Designing a Minibinder for Dihydrofolate Reductase

The target is dihydrofolate reductase from an FCB group bacterium: MKISLIAALNEQHVIGRAGGMPWHYKADMQHFMSTTMGAPCVMGRKTYESFPRRPLPGRLNLVLTRQEQYELAEGALRFDDLDGALEHCRNLPCETVYICGGQGVYEQALTVANQLILTHVPDVVDDGDTYFPVWSAEEWKIVDVREEDGLRYLTYERVTSISS

The starting binder has 73 residues: GFKKFDFSILKDREEVKQFLIELIEVFDYIPEEIVEVLAEKLNKKERELFRKAAEKMDEEEFKEFFKELKKLN

Computed backbone of the complex, before any changes:
């Protein structure tokens, strides 16, 4: 099972401001929908609440929260933590699970992920409050680059270390 | 792409409706093939409305489309 982080970030690593994204790019929304459709999506509670439609249609929504009585829309699943959500997905006939944020979920998932699908936006944000974790260029190799409409879509894969 | 997407994963009328709304908001129209494949899961008013979204709409038509969409529950 591939574990893929999908996010949009700027050079400051900002992913959020006041409970939402500080930018709005239809091209990035198209990219997100096309990439994640039909796959399980793992997200924190605040990320789930930020979507205009809940659950995301055509995708199994796995929402991380320790609030056992948290109300989820029909079809969404609740998990206490990332490990439980990922274990559930290993029992599904899926090839890829997408990690959709926020900051805490990205931080945990980065340690076990195989892939990063990152949209680099040119915006500068003075009052960002949520950030994408820093990753090591030694651990991650760029395998695809696409530039379109002022956005850069980079796909990274984790380098499998072989001791030499 | 969406051409190879298994539309049977959309289980009921509400999920089909929300998928079509997401397509319109993200792509600004719905390919006619997708509307027709999903039409049986929609009621008559929904089918009529979403079929209009299969054609390119100007800005005024788009505003009117969303006004009509908000009336449907």

The site combines the target's helical Lys26, Met29, Gln30, Met33 and Ser34 with loop residues Met37, Gly38, Pro52, Arg53, Pro55, Pro57, Gly58 and Arg59. The binder meets it mainly through its opening loop and first helix. All structures and outcomes here are computed, and none has been tested experimentally. Mutations always belong to the binder, and the parent sequence is the best design so far.

1. What do E22M and F27Y do to affinity? Glu22 touches target Met33 and Pro57 and forms a salt bridge with Arg59, while Phe27 meets target Gln30. Predicted affinity falls, and the variant has no reliable placement. Methionine cannot keep the salt bridge, a plausible cost, though either mutation could be responsible.

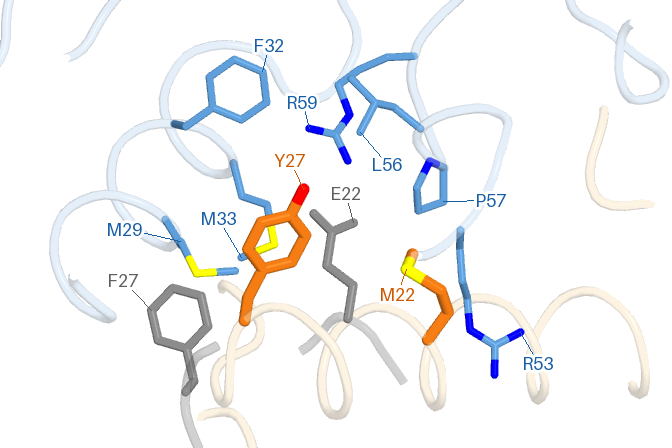
E22M and F27Y near target Met33, Pro57 and Arg59, with old side chains gray, new ones orange and target residues blue. These views use one predicted model apiece and draw its polar contacts as dashes; the text goes by what most predictions agree on, which may be fewer bonds.

2. Would binding suffer with L10V and L23V, where Leu10 grazes target Gly58 and Leu23 rests on target Met33? Yes, modelled binding suffers, and the binder's position becomes uncertain. Valine may be too short to reach, and it favors helices less than leucine does.

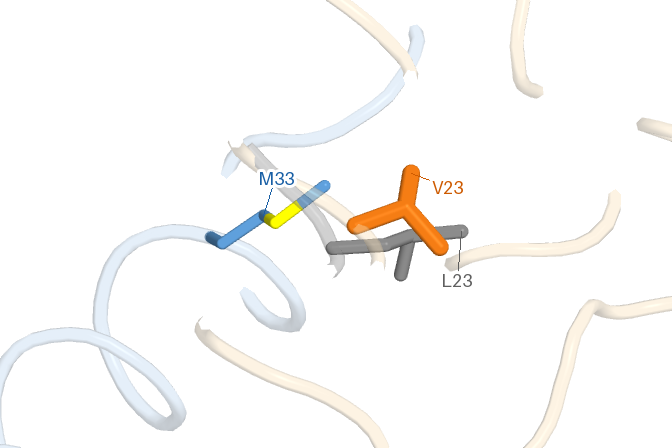
L23V beside target Met33.

3. Does the F19M, D28K variant bind more tightly or more loosely? Phe19 lies against target Met33, Met37 and Pro57, and Asp28 pairs with target Lys26. Far more loosely, by prediction, with no dependable arrangement. Losing a ring from this hydrophobic patch and facing lysine with lysine could both hurt.

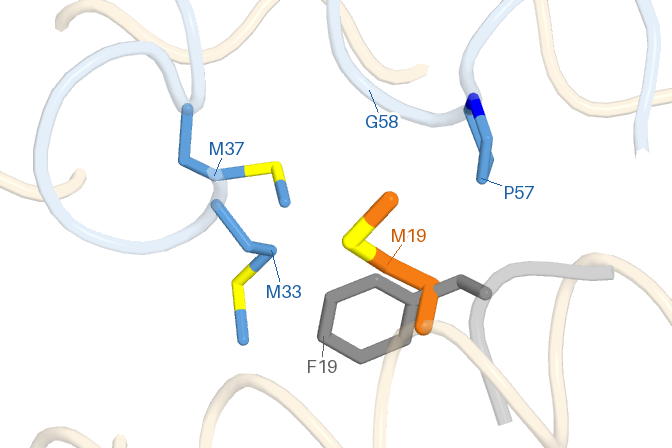
F19M among target Met33, Met37 and Pro57.

4. Is binding better after E15L, F19Y, F27L and D28P? Glu15 touches target Pro57 and hydrogen-bonds to the Gly58 backbone; the others hold the contacts just described. It is predicted to be much worse, and no clear complex emerges. Leucine cannot make that hydrogen bond, nor proline the salt bridge, but the blame cannot be divided.

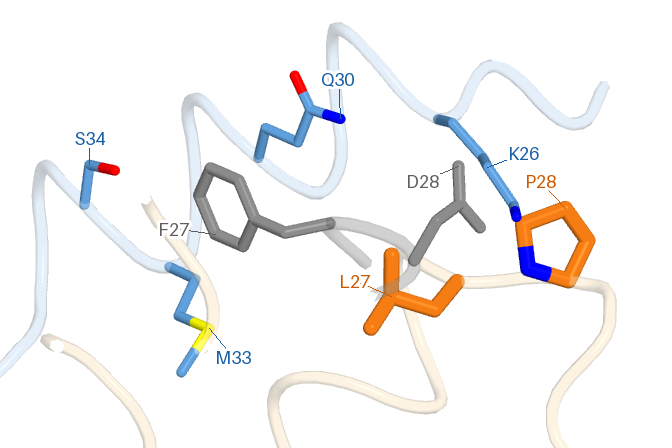
F27L and D28P laid onto the parent's pose, near target Lys26 and Gln30.

5. What do F2D and V26L do to affinity? Phe2 covers target Met33 and Met37. Val26 nestles against target Met29, Gln30 and Met33, its backbone hydrogen-bonding to Gln30. They reduce computed affinity and leave the docking unresolved. Aspartate probably suits the methionines poorly, and leucine may fit less neatly than valine.

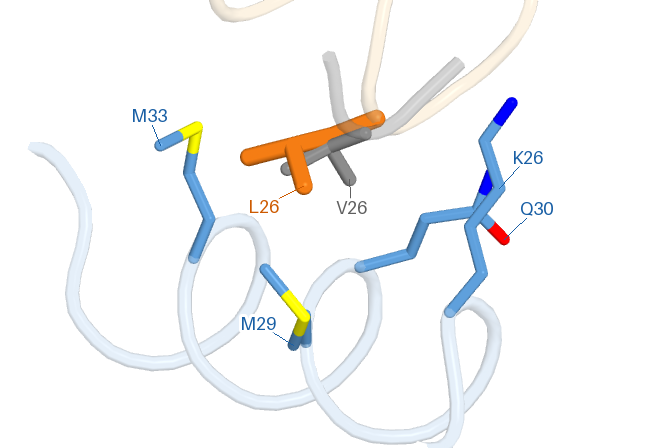
V26L near target Met29, Gln30 and Met33.

6. If F2S and V26T replaced those same residues, would binding suffer? Yes, it is expected to, again without a trustworthy placement. Threonine roughly keeps valine's shape, so the trouble may be added polarity, or the lost Phe2 ring.

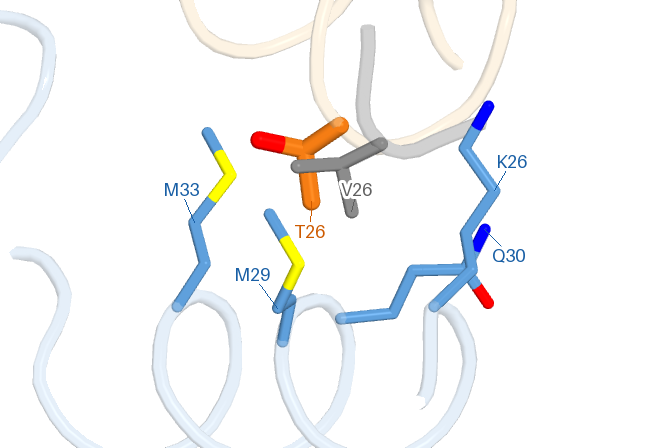
V26T near target Met29, Gln30 and Met33.

7. Do L23F and N43S tighten or loosen binding? Leu23 touches target Met33, while Asn43 has no lasting target contact. They tighten predicted binding, and both enter the parent sequence. Phe23 still meets Met33, and Ser43 makes no steady contact. Aromatic rings pair well with methionine sulfur, making L23F the likelier contributor, though it is not tested alone.

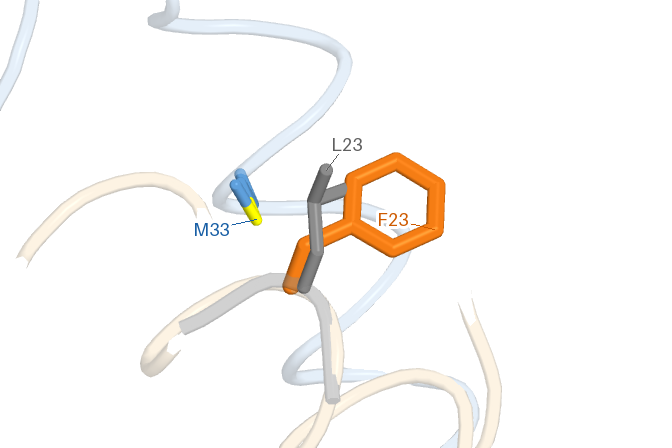
L23F beside target Met33.

8. Is binding better after F5S, I9L, L10F and E25M? Phe5 touches target Met37, Ile9 meets Gly38 and Gly58, and Leu10 brushes Pro57 and Gly58. Glu25 forms a salt bridge with target Arg53 and a backbone hydrogen bond to target Lys26. No, modelled binding is far worse, with no settled orientation. Uncovering Met37 and losing the bridge are reasonable suspects.

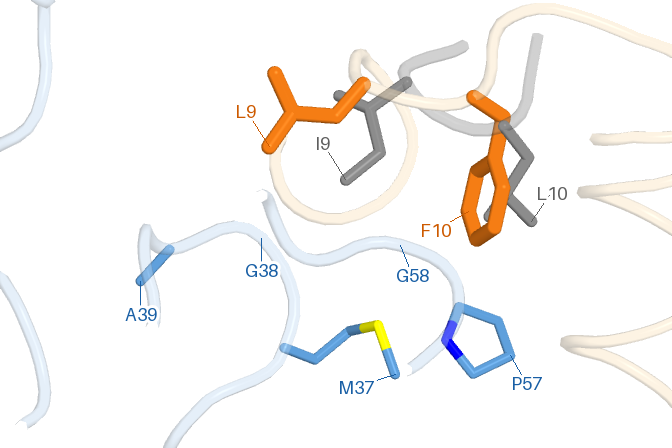
I9L and L10F near target Met37, Gly38, Pro57 and Gly58.

9. What do F5Y, E15A, F19T and E22K do to affinity? The original residues together engage target Met33, Met37 and the stretch from Pro57 to Arg59. Predicted affinity drops sharply, and the binder cannot be placed with assurance. Threonine probably underfills Phe19's space, while Lys22 would repel target Arg59.

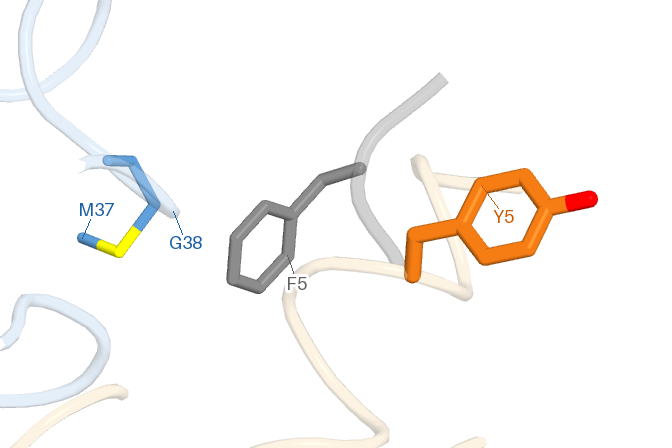
F5Y laid onto the parent's pose, beside target Met37 and Gly38.

10. Would binding suffer with I21L, E22H, E25A and D28R? Ile21 leans on target Arg53, and the acids pair with target Arg59, Arg53 and Lys26, respectively. Yes, severely in the prediction, which yields no convincing complex. Stripping acids from opposite this basic surface is the likely cause.

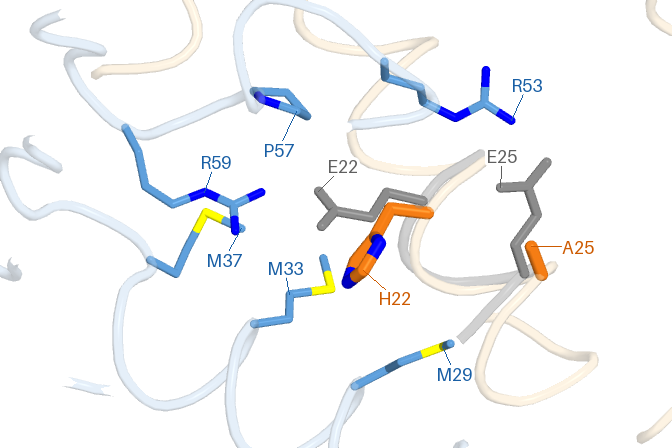
E22H and E25A laid onto the parent's pose, near target Arg53 and Arg59.

11. Does the K17V, Q18S variant bind more tightly or more loosely? Lys17 has no stable target contact, and Gln18 touches target Pro57. More tightly, as computed, so both mutations are kept. Ser18 still touches Pro57 and Val17 stays off the target, so the contacts leave this gain unexplained.

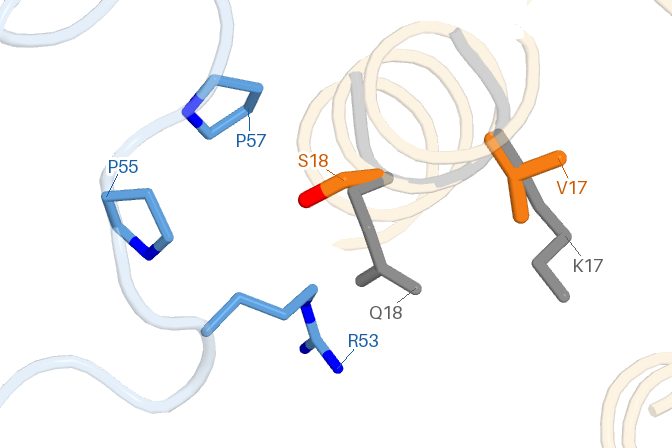
Q18S and K17V near target Arg53, Pro55 and Pro57.

12. Is binding better after F19D, I21V and F27L, which replace residues lying on the target's methionine patch, Arg53 and Gln30, respectively? No, it is predicted to be far worse, with the geometry in doubt. Every side chain shrinks, and burying aspartate among methionines is probably especially costly.

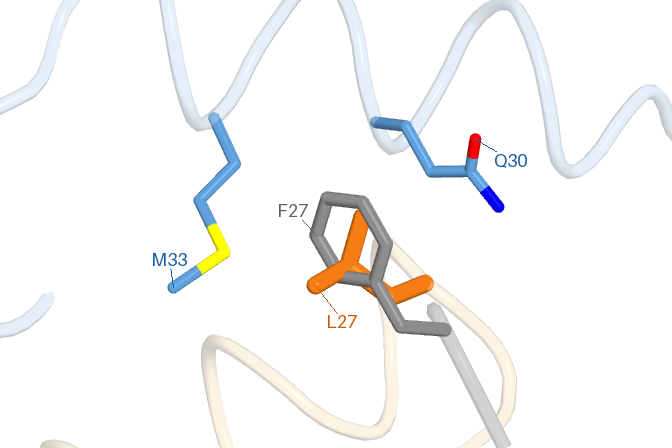
F27L laid onto the parent's pose, near target Gln30 and Met33.

13. What do G1S, L10F and A54K do to affinity? Only Leu10 has a contact to speak of, skimming target Pro57 and Gly58. They raise predicted affinity and are all carried forward. Phe10 settles against Gly58, while Ser1 and Lys54 make no steady contact. Glycine's exposed backbone may welcome a flat ring, which suggests that variant 8 suffers from its other mutations.

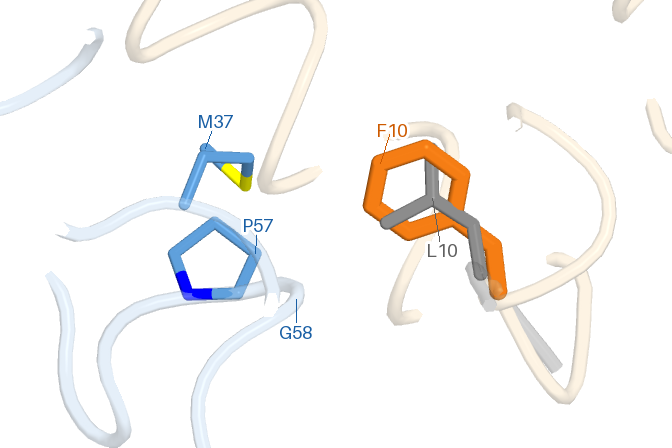
L10F near target Met37, Pro57 and Gly58.

14. Would binding suffer with E15A, I21L and E25Q? Glu15 holds target Pro57 and Gly58, while Ile21 and Glu25 engage target Arg53. Yes, computed binding weakens. Leu21 still meets Arg53, but Ala15 disengages and Phe19 loses target Pro57. Gln25 keeps the backbone bond to target Lys26 without the salt bridge, so the missing carboxylates probably matter.

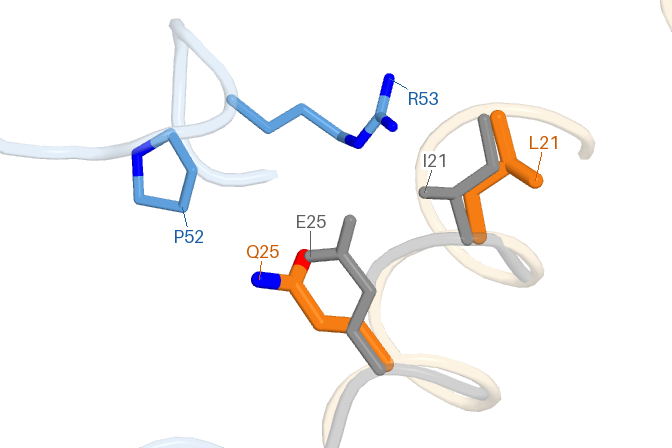
E25Q and I21L near target Pro52 and Arg53.

15. Do F10L, E15Q, V17K and S18Q tighten or loosen binding? Phe10 and Glu15 contact target Gly58, Glu15 and Ser18 touch target Pro57, and Val17 has no steady partner. They loosen it, in the prediction. Leu10 retains Gly58, Gln18 hydrogen-bonds to target Arg53, and Ile9 and Phe23 gain contacts, but Gln15 detaches and Phe2 leaves target Met33. Position 15 may need its charge, although the other mutations also undo earlier retained changes.

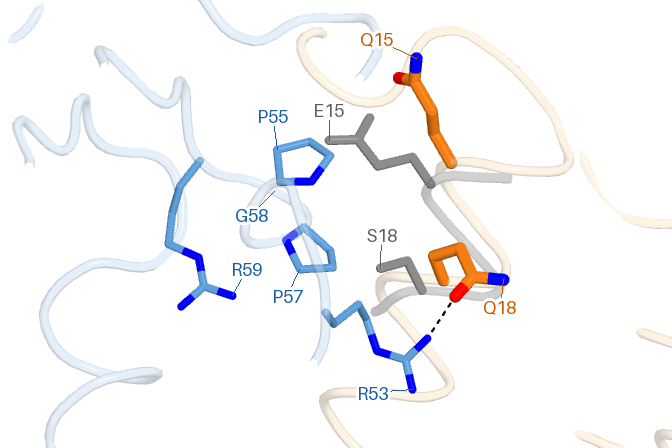
S18Q and E15Q near target Arg53, Pro57 and Gly58.

16. Is binding better after F5L, D12N, F27Y and F62K? Phe5 touches target Met37 and Phe27 target Gln30, while Asp12 and Phe62 lack steady contacts. Yes, modelled binding is better, and this becomes the parent sequence. Leu5 and Tyr27 keep their partners, and Asn12 stays clear. Binder Glu59 gains a salt bridge with target Lys26, perhaps outweighing Lys62's like charge nearby and the contacts shed by Glu22, Glu25 and Asp28. Tyr27's acceptance points toward E22M as the problem in variant 1.

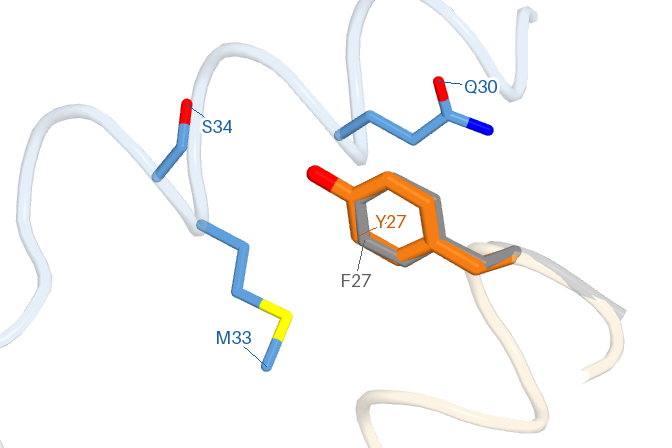
F27Y near target Gln30, Met33 and Ser34.

17. What do E15Q, F19I, E22K and E25F do to affinity? The old residues supply the hydrogen bond to target Gly58, cover the methionines and pair with the arginines. Expected affinity falls steeply, and no credible placement remains. Losing acids together with the central ring probably removes too much support.

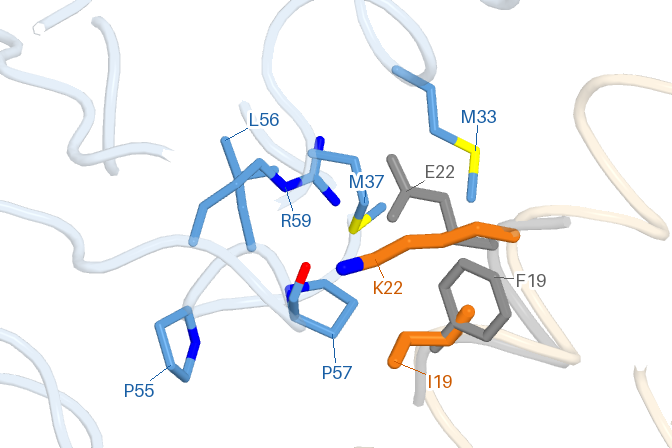
E22K and F19I laid onto the parent's pose, near target Met33, Met37, Pro57 and Arg59.

18. Would binding suffer with F2L, L5I, E15Q and V26F? Phe2 spans target Met33, Ser34 and Met37; Leu5 touches Met37, Glu15 holds Pro57 and Gly58, and Val26 meets Met29 and Gln30. Yes, predicted binding suffers greatly. Ile5 keeps Met37, but Leu2 and Gln15 disengage. Phe26 trades packing against Gln30 for Met33, and target Pro57 loses Phe19 while gaining Glu22. The bulkier residue 26 may shift the helix.

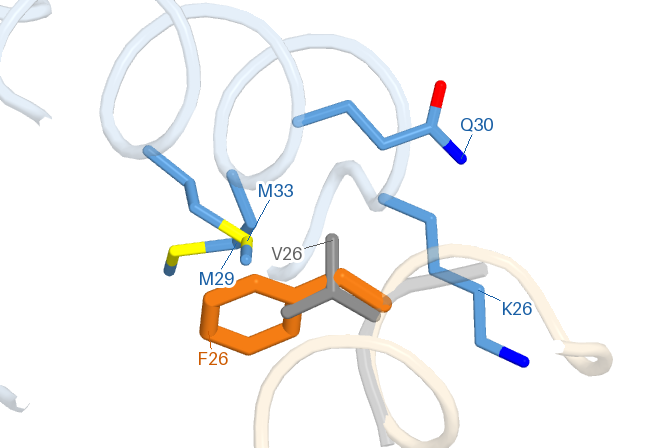
V26F near target Met29, Gln30 and Met33.

19. Does the F2Y, L5Y, F19W variant bind more tightly or more loosely? All these positions touch target Met37, and both phenylalanines also reach Met33. Much more loosely, by prediction. Trp19 keeps its partners, Tyr5 adds target Ser34 and Glu22 regains target Pro57, but Tyr2 loses its hold. The larger side chains may crowd one another.

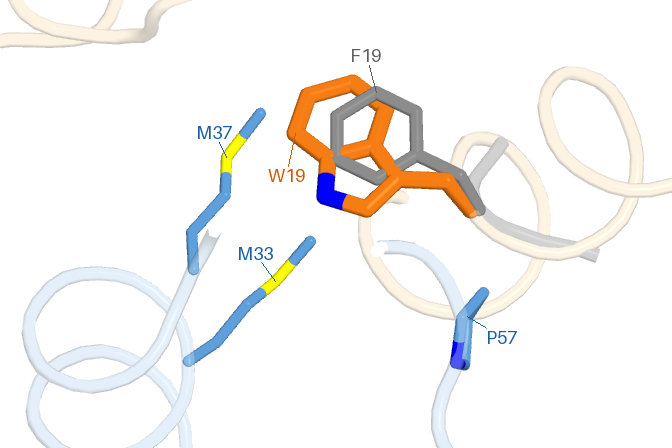
F19W among target Met33, Met37 and Pro57.

The best design overall is variant 16, predicted to bind far better than the start and with a confidently modelled interface: SFKKLDFSIFKNREEVVSFLIEFIEVYDYIPEEIVEVLAEKLSKKERELFRKAKEKMDEEEKKEFFKELKKLN

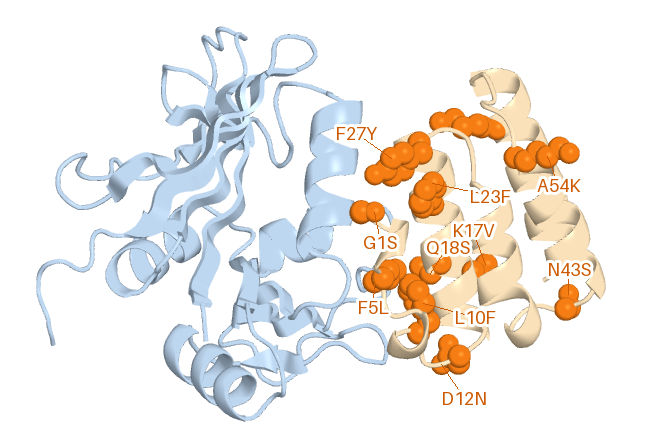
The final complex, with the target pale blue, the binder pale orange and side chains that differ from the start as orange spheres.

The predictions favor a hydrophobic center: binder Phe2, Phe19 and Phe23 over target Met33, with Leu5, Ile9 and Phe10 joining the cover on Met37. Compact Val26 suits target Met29 and Gln30, and an aromatic residue 27 suits Gln30. Around this center they favor acids: binder Glu22 for target Arg59, Glu25 for Arg53, Asp28 and Glu59 for Lys26, and Glu15 for the Gly58 backbone. They disfavor neutralizing or reversing the charges at 15, 22, 25 and 28, and replacing Phe2, Phe19 or Val26, whether with smaller, larger or more polar residues. Because every variant combines mutations, each of these preferences remains an inference.